The target was the Mvd1 C-terminal domain-containing protein from Trypanosomatidae.

Target sequence: MRILCAVVKGAAKAVPSSAGMQRSLETSPMMASRIAEVVPRRLELVEAAIRARDFESFAAIAMAESDDLQEICRTTTPPIQYATEDSYAMIRLIKAFNAKRGRNVLGYTFDAGANCFMFTLVQDLPEVVAMLMAHFPTDPEKFYFQEEHLISACAQAKVPDGCANLIDYPKKSFEMLLESCVGSGVRQLGDEESLSKP

Starting minibinder sequence: MSYDDFESVDEYFDYYEDAIEEAIENGDYEEALDYFVSFKDIIVKEFKEDEEFKEELKKSPNKLKKVKQIFIYAIAIDLFLNSS

In silico complex, binder last:
Amino acid sequence: MRILCAVVKGAAKAVPSSAGMQRSLETSPMMASRIAEVVPRRLELVEAAIRARDFESFAAIAMAESDDLQEICRTTTPPIQYATEDSYAMIRLIKAFNAKRGRNVLGYTFDAGANCFMFTLVQDLPEVVAMLMAHFPTDPEKFYFQEEHLISACAQAKVPDGCANLIDYPKKSFEMLLESCVGSGVRQLGDEESLSKP
Amino acid sequence: MSYDDFESVDEYFDYYEDAIEEAIENGDYEEALDYFVSFKDIIVKEFKEDEEFKEELKKSPNKLKKVKQIFIYAIAIDLFLNSS
Repeated sequence: MRILCAVVKGAAKAVPSSAGMQRSLETSPMMASRIAEVVPRRLELVEAAIRARDFESFAAIAMAESDDLQEICRTTTPPIQYATEDSYAMIRLIKAFNAKRGRNVLGYTFDAGANCFMFTLVQDLPEVVAMLMAHFPTDPEKFYFQEEHLISACAQAKVPDGCANLIDYPKKSFEMLLESCVGSGVRQLGDEESLSKP
Repeated sequence: MSYDDFESVDEYFDYYEDAIEEAIENGDYEEALDYFVSFKDIIVKEFKEDEEFKEELKKSPNKLKKVKQIFIYAIAIDLFLNSS
């Protein structure tokens, strides 16, 4: 599996992630059911997906966790918004891509930030990047891949049939597209929290 | 292991986060899965059975974010066990 991070141009966070989580814990009506039922159930489902080697189910659980974080932020008092219009467009794009492909090919996760962290199987990476470039055209000079030999394959890949125009959104470029192995990508998600917390 | 082996929720989360991350970095993906399962079994049990655990978790908002980060480690385990 490969992790992609699409970095978008955005404003600084209005609320640091640790302060945002504190406010969500105190005020969001979702927290009681999340603590009591949702998290324990999803952890068991994740184990089952790993044991079954079921990427589609694993991706569905991870995206549901990400969507719940956005809903927790929205239902917090006062509301917290880490995601931007570009972030919401990315979510719509990925959902439309998976629907067109008939399976979860591309998973996403957003943390306390606007950047889109994505994950896919290495064999699907070129088609995923081609689809992303059709919607967020980005110069390959802005690709910062741990596996640099993948840049050429991704830049030359054709967009899968029916995937060139999945959403109605202005064609902005990413500031950069990062690729890493899973271990490095997991540390990068943790580092986003550390950078906002010092 | 059991939750009784830890002095706090913070120690419990830090232990498993470090153990899973180290196992992944060493390429020990079966070991990383064993740590993930142990973490999951403890938290599932304590959510059902221990009101002090639930109250301590509510006081520490970063713990729920760390649960999401452990889902990301599970992505690593799944794909390295399935890679060919």

All structures and binding effects described here were predicted computationally, and none was measured in an experiment.

## Variant 1: Ile75Leu

Binder Ile75, in helix 4, packed against target Met1, Phe58 and Phe119. With leucine, predicted binding was essentially unchanged, and the starting design remained the parent. Leu75 kept the same partners, suggesting that this hydrophobic patch accepted either isomer. Elsewhere, the binder gained contacts with target Gly183 and Arg187 and lost one with Leu189.

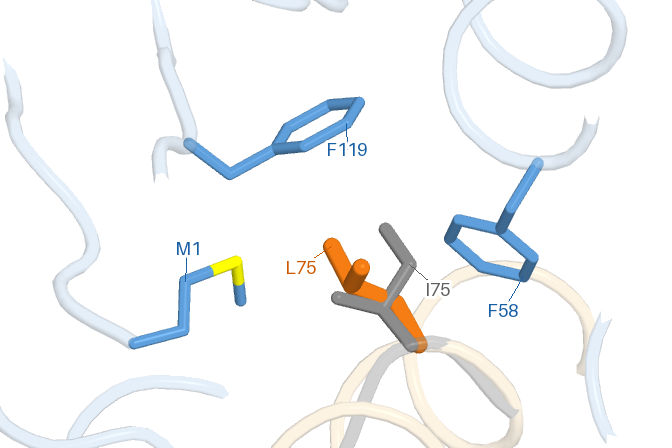
Ile75Leu, with the old side chain in gray, the new one in orange, and target Met1, Phe58 and Phe119 in blue. These views use one predicted model apiece and draw its polar contacts as dashes; a bond that most other predictions lack is treated as absent in the text.

## Variant 2: Phe47Leu + Pro61Ile + Lys65Ser

Binder Phe47 lay against target Ile35, Val39 and Pro40, loop residue Pro61 met target Gln22, and Lys65 grazed target Ser17. The combination reduced predicted binding. No reliable bound structure emerged, and the loss could not be assigned to one substitution.

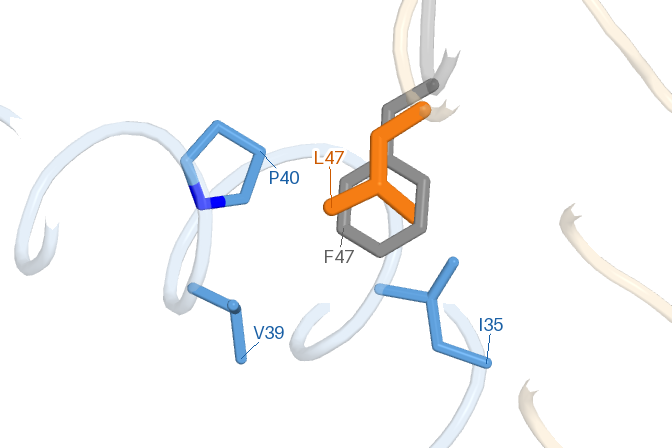
Phe47Leu beside target Ile35, Val39 and Pro40.

## Variant 3: Phe39Asp + Gln69Ser + Ile75Trp

Binder Phe39 lightly touched target Leu43, Gln69 brushed target Val186 and Gly190, and Ile75 occupied the patch around target Phe58. Predicted binding fell sharply, and the binder's placement became uncertain. A charge near nonpolar Leu43 or crowding by tryptophan could have contributed, but neither was tested alone.

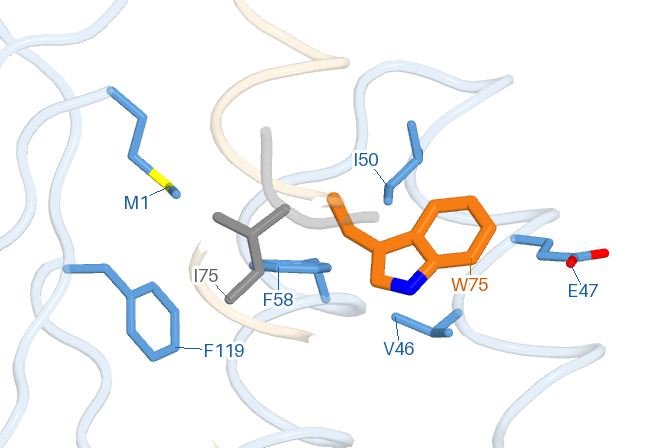
Ile75Trp among target Met1, Val46, Ile50, Phe58 and Phe119.

## Variant 4: Phe36Ile

In binder helix 2, Phe36 rested on Leu43, Val46 and Glu47 of a target helix. Isoleucine was expected to hurt binding severely. Its contacts could not be established, but a shorter, β-branched side chain probably could not cover the same surface as the ring.

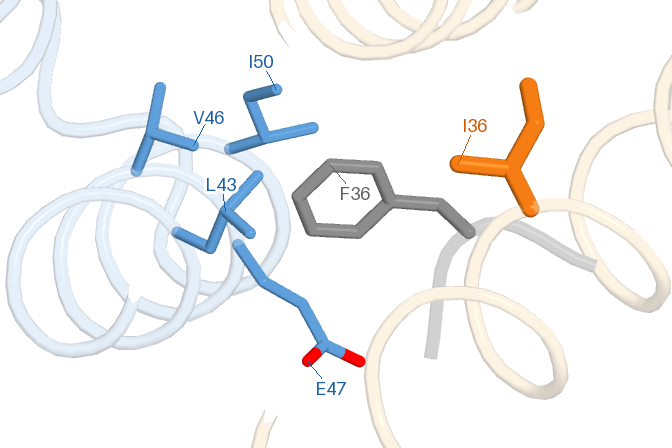
Phe36Ile facing target Leu43, Val46, Glu47 and Ile50.

## Variant 5: Ala74Tyr

Binder Ala74, in helix 4, sat against target Phe58. The modelled interface deteriorated with tyrosine. No dependable pose was obtained, although a rigid ring may have been too bulky for the space around the original methyl group.

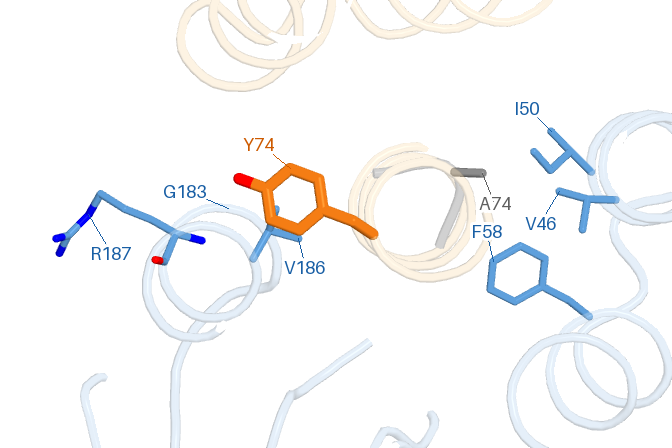
Ala74Tyr overlaid on the parent's pose, near target Val46, Ile50, Phe58 and Val186.

## Variant 6: Phe36His

Histidine replaced binder Phe36, the ring covering target Leu43, Val46 and Glu47. Predicted binding was reduced, with no well-defined complex. Together with the isoleucine result, this suggested that the site favored both the size and the nonpolar face of phenylalanine.

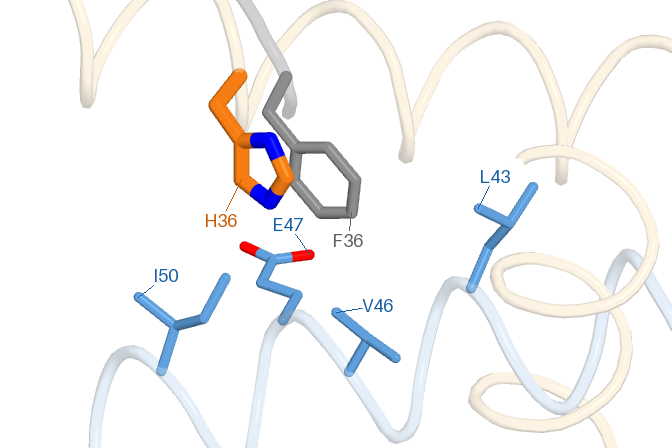
Phe36His superimposed on the parent's pose, with target Leu43, Val46, Glu47 and Ile50.

## Variant 7: Lys40Val

Binder Lys40, in helix 2, ran along target Leu43 and Glu44 and formed a salt bridge with Glu47. Valine greatly reduced predicted binding. The bound arrangement was unresolved, but valine lacks both the reach and the positive charge that probably suited this acidic stretch.

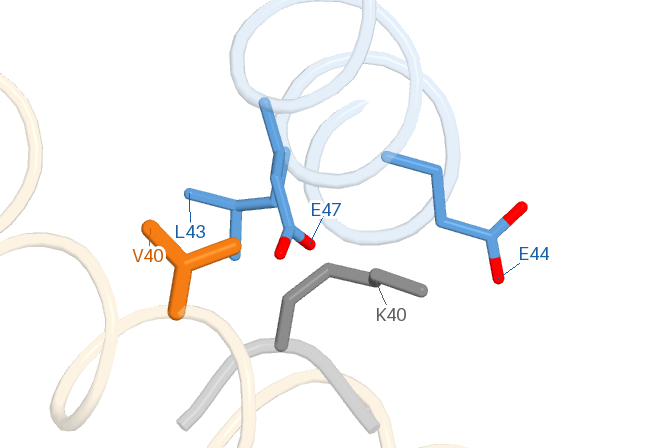
Lys40Val opposite target Leu43, Glu44 and Glu47.

## Variant 8: Phe47Ile + Glu56Lys + Leu57Glu

Binder Phe47 contacted target Ile35, Val39 and Pro40; in helix 3, Glu56 had no stable partner and Leu57 skimmed target Leu25. These substitutions were expected to hurt binding. The model gave no trustworthy contacts, leaving lost packing and rearranged charges as possible causes.

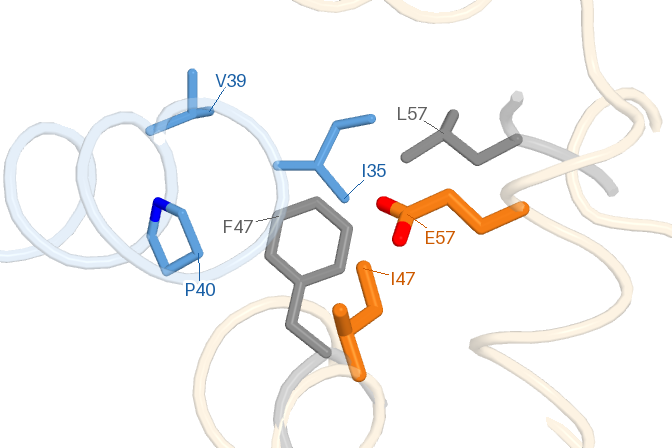
Phe47Ile and Leu57Glu with target Ile35, Val39 and Pro40.

## Variant 9: Asp78Phe

Binder Asp78, in helix 4, touched target Ile50. Phenylalanine improved predicted binding, and this variant became the parent. The ring packed against target Ala49, Ile50, Arg53, Asp54, Phe55 and Phe58. This largely hydrophobic site, where a target helix gave way to a loop, probably suited an aromatic group better than a carboxylate, which is costly to remove from water.

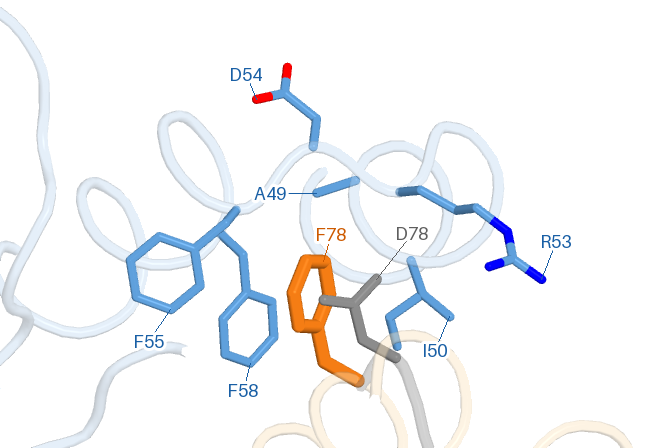
Asp78Phe with target Ala49, Ile50, Arg53, Asp54, Phe55 and Phe58.

## Variant 10: Phe47Leu + Ile77Met + Asn82Glu

In the new parent, binder Phe47 met target Ile35, Ala36 and Pro40, while Ile77 and Asn82 touched target Ile50 and Arg53, respectively. Predicted binding stayed about the same, and the parent was retained. Leu47 still reached target Ile35 and Pro40, Met77 had no persistent contact, and Glu82 met target Leu121. Binder Phe39 also lost its packing against target Leu43. Leucine appeared adequate at position 47, although opposing effects could have cancelled.

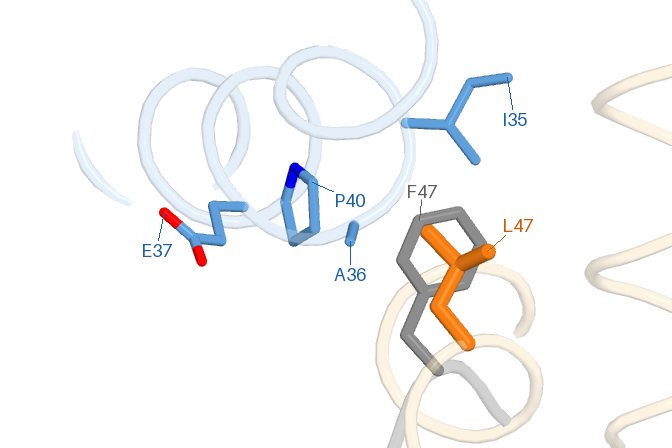
Phe47Leu near target Ile35, Ala36, Glu37 and Pro40.

## Variant 11: Lys40Leu + Phe71Thr + Phe80Val

Binder Lys40 paired with target Glu47, Phe71 nestled among target Arg42, Leu43, Val46 and Glu65, and Phe80 only just reached target Val182. The modelled interface deteriorated markedly, and the binder could not be placed reliably. Removing both a salt bridge and a central aromatic group was a plausible explanation, though their shares were unknown.

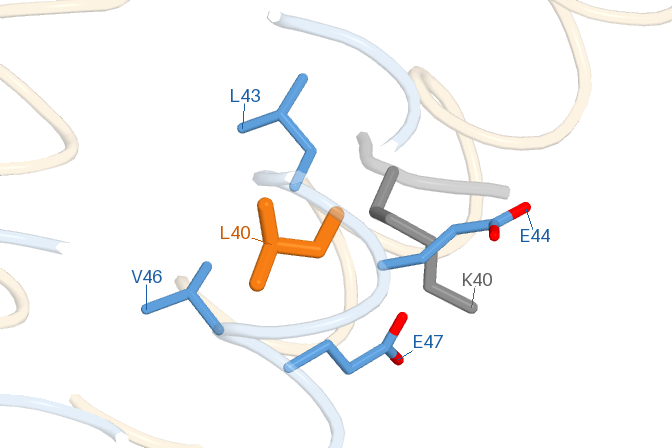
Lys40Leu alongside target Leu43, Glu44, Val46 and Glu47.

## Variant 12: Asn82Leu

Near the binder's C terminus, Asn82 lay against target Arg53. Leucine made no appreciable difference to predicted binding and was not adopted here. It kept the Arg53 contact without adding another, while binder Ile77 lost contact with target Ile50.

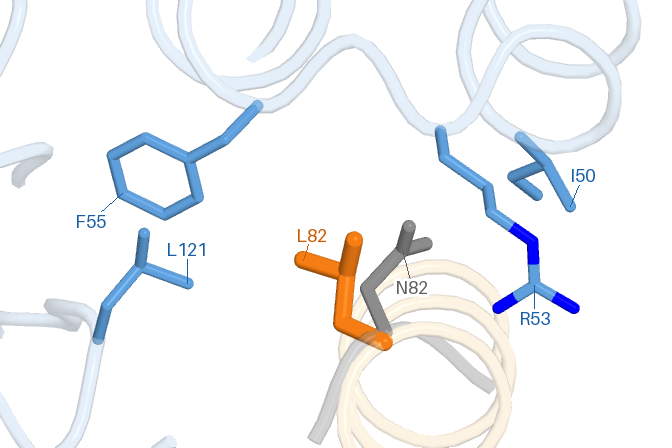
Asn82Leu with target Ile50, Arg53, Phe55 and Leu121.

## Variant 13: Asn82Val

Valine replaced the same binder asparagine beside target Arg53. Predicted binding was effectively unchanged, so the parent stood. Val82 also contacted Arg53, consistent with a peripheral position that tolerated polar and nonpolar side chains.

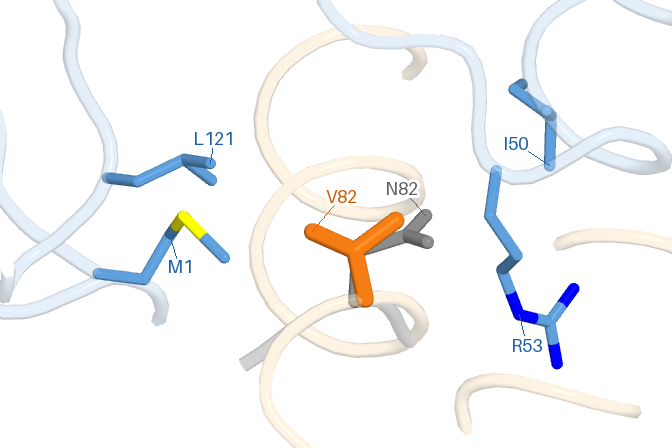
Asn82Val with target Met1, Ile50, Arg53 and Leu121.

## Variant 14: Lys63Tyr

Binder Lys63, early in helix 4, made no lasting contact with the target. Tyrosine was expected to help and was carried forward. Tyr63 packed against target Met31 and Ile35, probably extending the interface over nonpolar surface that the flexible, charged lysine had left unused.

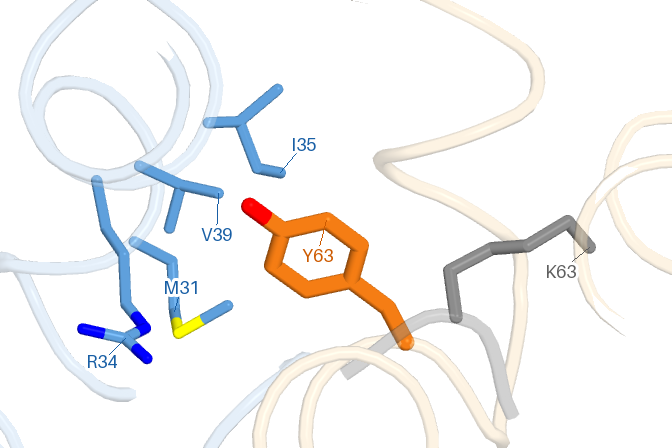
Lys63Tyr beside target Met31, Arg34, Ile35 and Val39.

## Variant 15: Ile43Tyr

Binder Ile43, in helix 2, made only marginal contact with target Leu43. The modelled interface improved with tyrosine, giving the next parent. Tyr43 packed against target Val39, Pro40 and Leu43 and hydrogen-bonded to the backbone of Ile35. The ring's reach and its hydroxyl apparently outweighed the loss of contact between binder Phe47 and target Pro40.

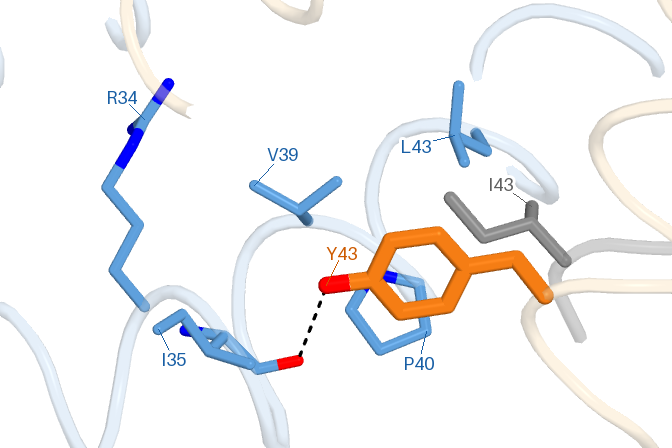
Ile43Tyr among target Arg34, Ile35, Val39, Pro40 and Leu43.

## Variant 16: Glu17Leu + Phe80Gly + Asn82Leu

Binder Glu17, in helix 1, had no consistent target partner, Phe80 grazed target Val182, and Asn82 touched target Arg53. Predicted binding was improved, and all three substitutions entered the parent. Leu82 reached target Met1 as well as Arg53, whereas Leu17 and Gly80 added no contacts.

Elsewhere, binder Glu25 gained a salt bridge with target Arg187 and Ile75 regained target Phe119, while binder Ile77 and Phe78 lost target Ile50 and Ala49, respectively. Asn82Leu alone had been neutral in an earlier parent, and the contacts did not single out a cause.

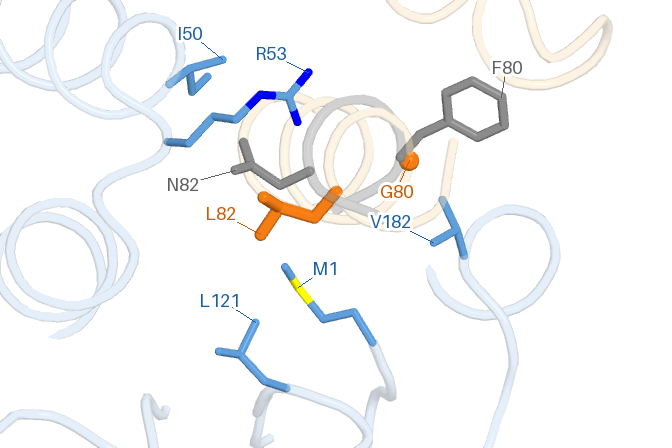
Asn82Leu and Phe80Gly with target Met1, Ile50, Arg53, Leu121 and Val182.

## Variant 17: Ala74Met

Binder Ala74 still rested on target Phe58. Methionine left predicted binding about level and was not kept. Met74 reached target Val46 and Ile50 in addition to Phe58, so extra contacts did not guarantee a gain. Its flexibility may have let it fit where tyrosine, in the starting design, was disfavored.

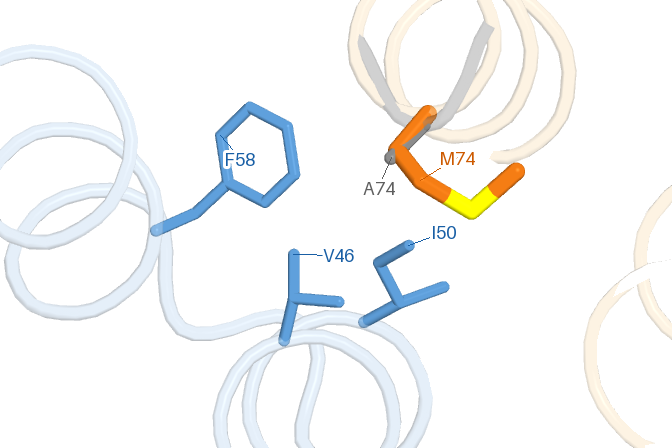
Ala74Met facing target Val46, Ile50 and Phe58.

## Final design and target preferences

The best design was variant 16, which carried Glu17Leu + Ile43Tyr + Lys63Tyr + Asp78Phe + Phe80Gly + Asn82Leu. Its predicted binding was greatly improved over the start, and its interface was modelled with confidence.

Final sequence: MSYDDFESVDEYFDYYLDAIEEAIENGDYEEALDYFVSFKDIYVKEFKEDEEFKEELKKSPNYLKKVKQIFIYAIAIFLGLLSS

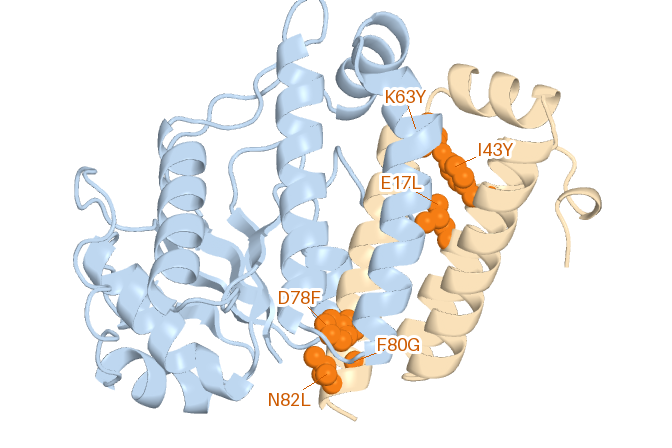
The final complex, with the target in pale blue, the binder in pale orange and side chains that differ from the start as orange spheres.

The predictions favored an aromatic-rich face on binder helices 2 and 4. Single substitutions supported Phe36 against target Leu43 and Val46, Phe78 among target Ile50, Phe55 and Phe58, Tyr63 on target Met31 and Ile35, and Tyr43 within hydrogen-bonding reach of the target Ile35 backbone. They also supported a long, positive side chain, Lys40, opposite target Glu47. Binder Phe71 lay at the center of the interface but was never varied alone.

Binder position 75 accepted isoleucine or leucine, position 74 accepted alanine or methionine, and position 82 was permissive. The predictions argued against smaller or more polar replacements for binder Phe36, loss of the lysine at 40, a bulky ring at 74, and a carboxylate at 78.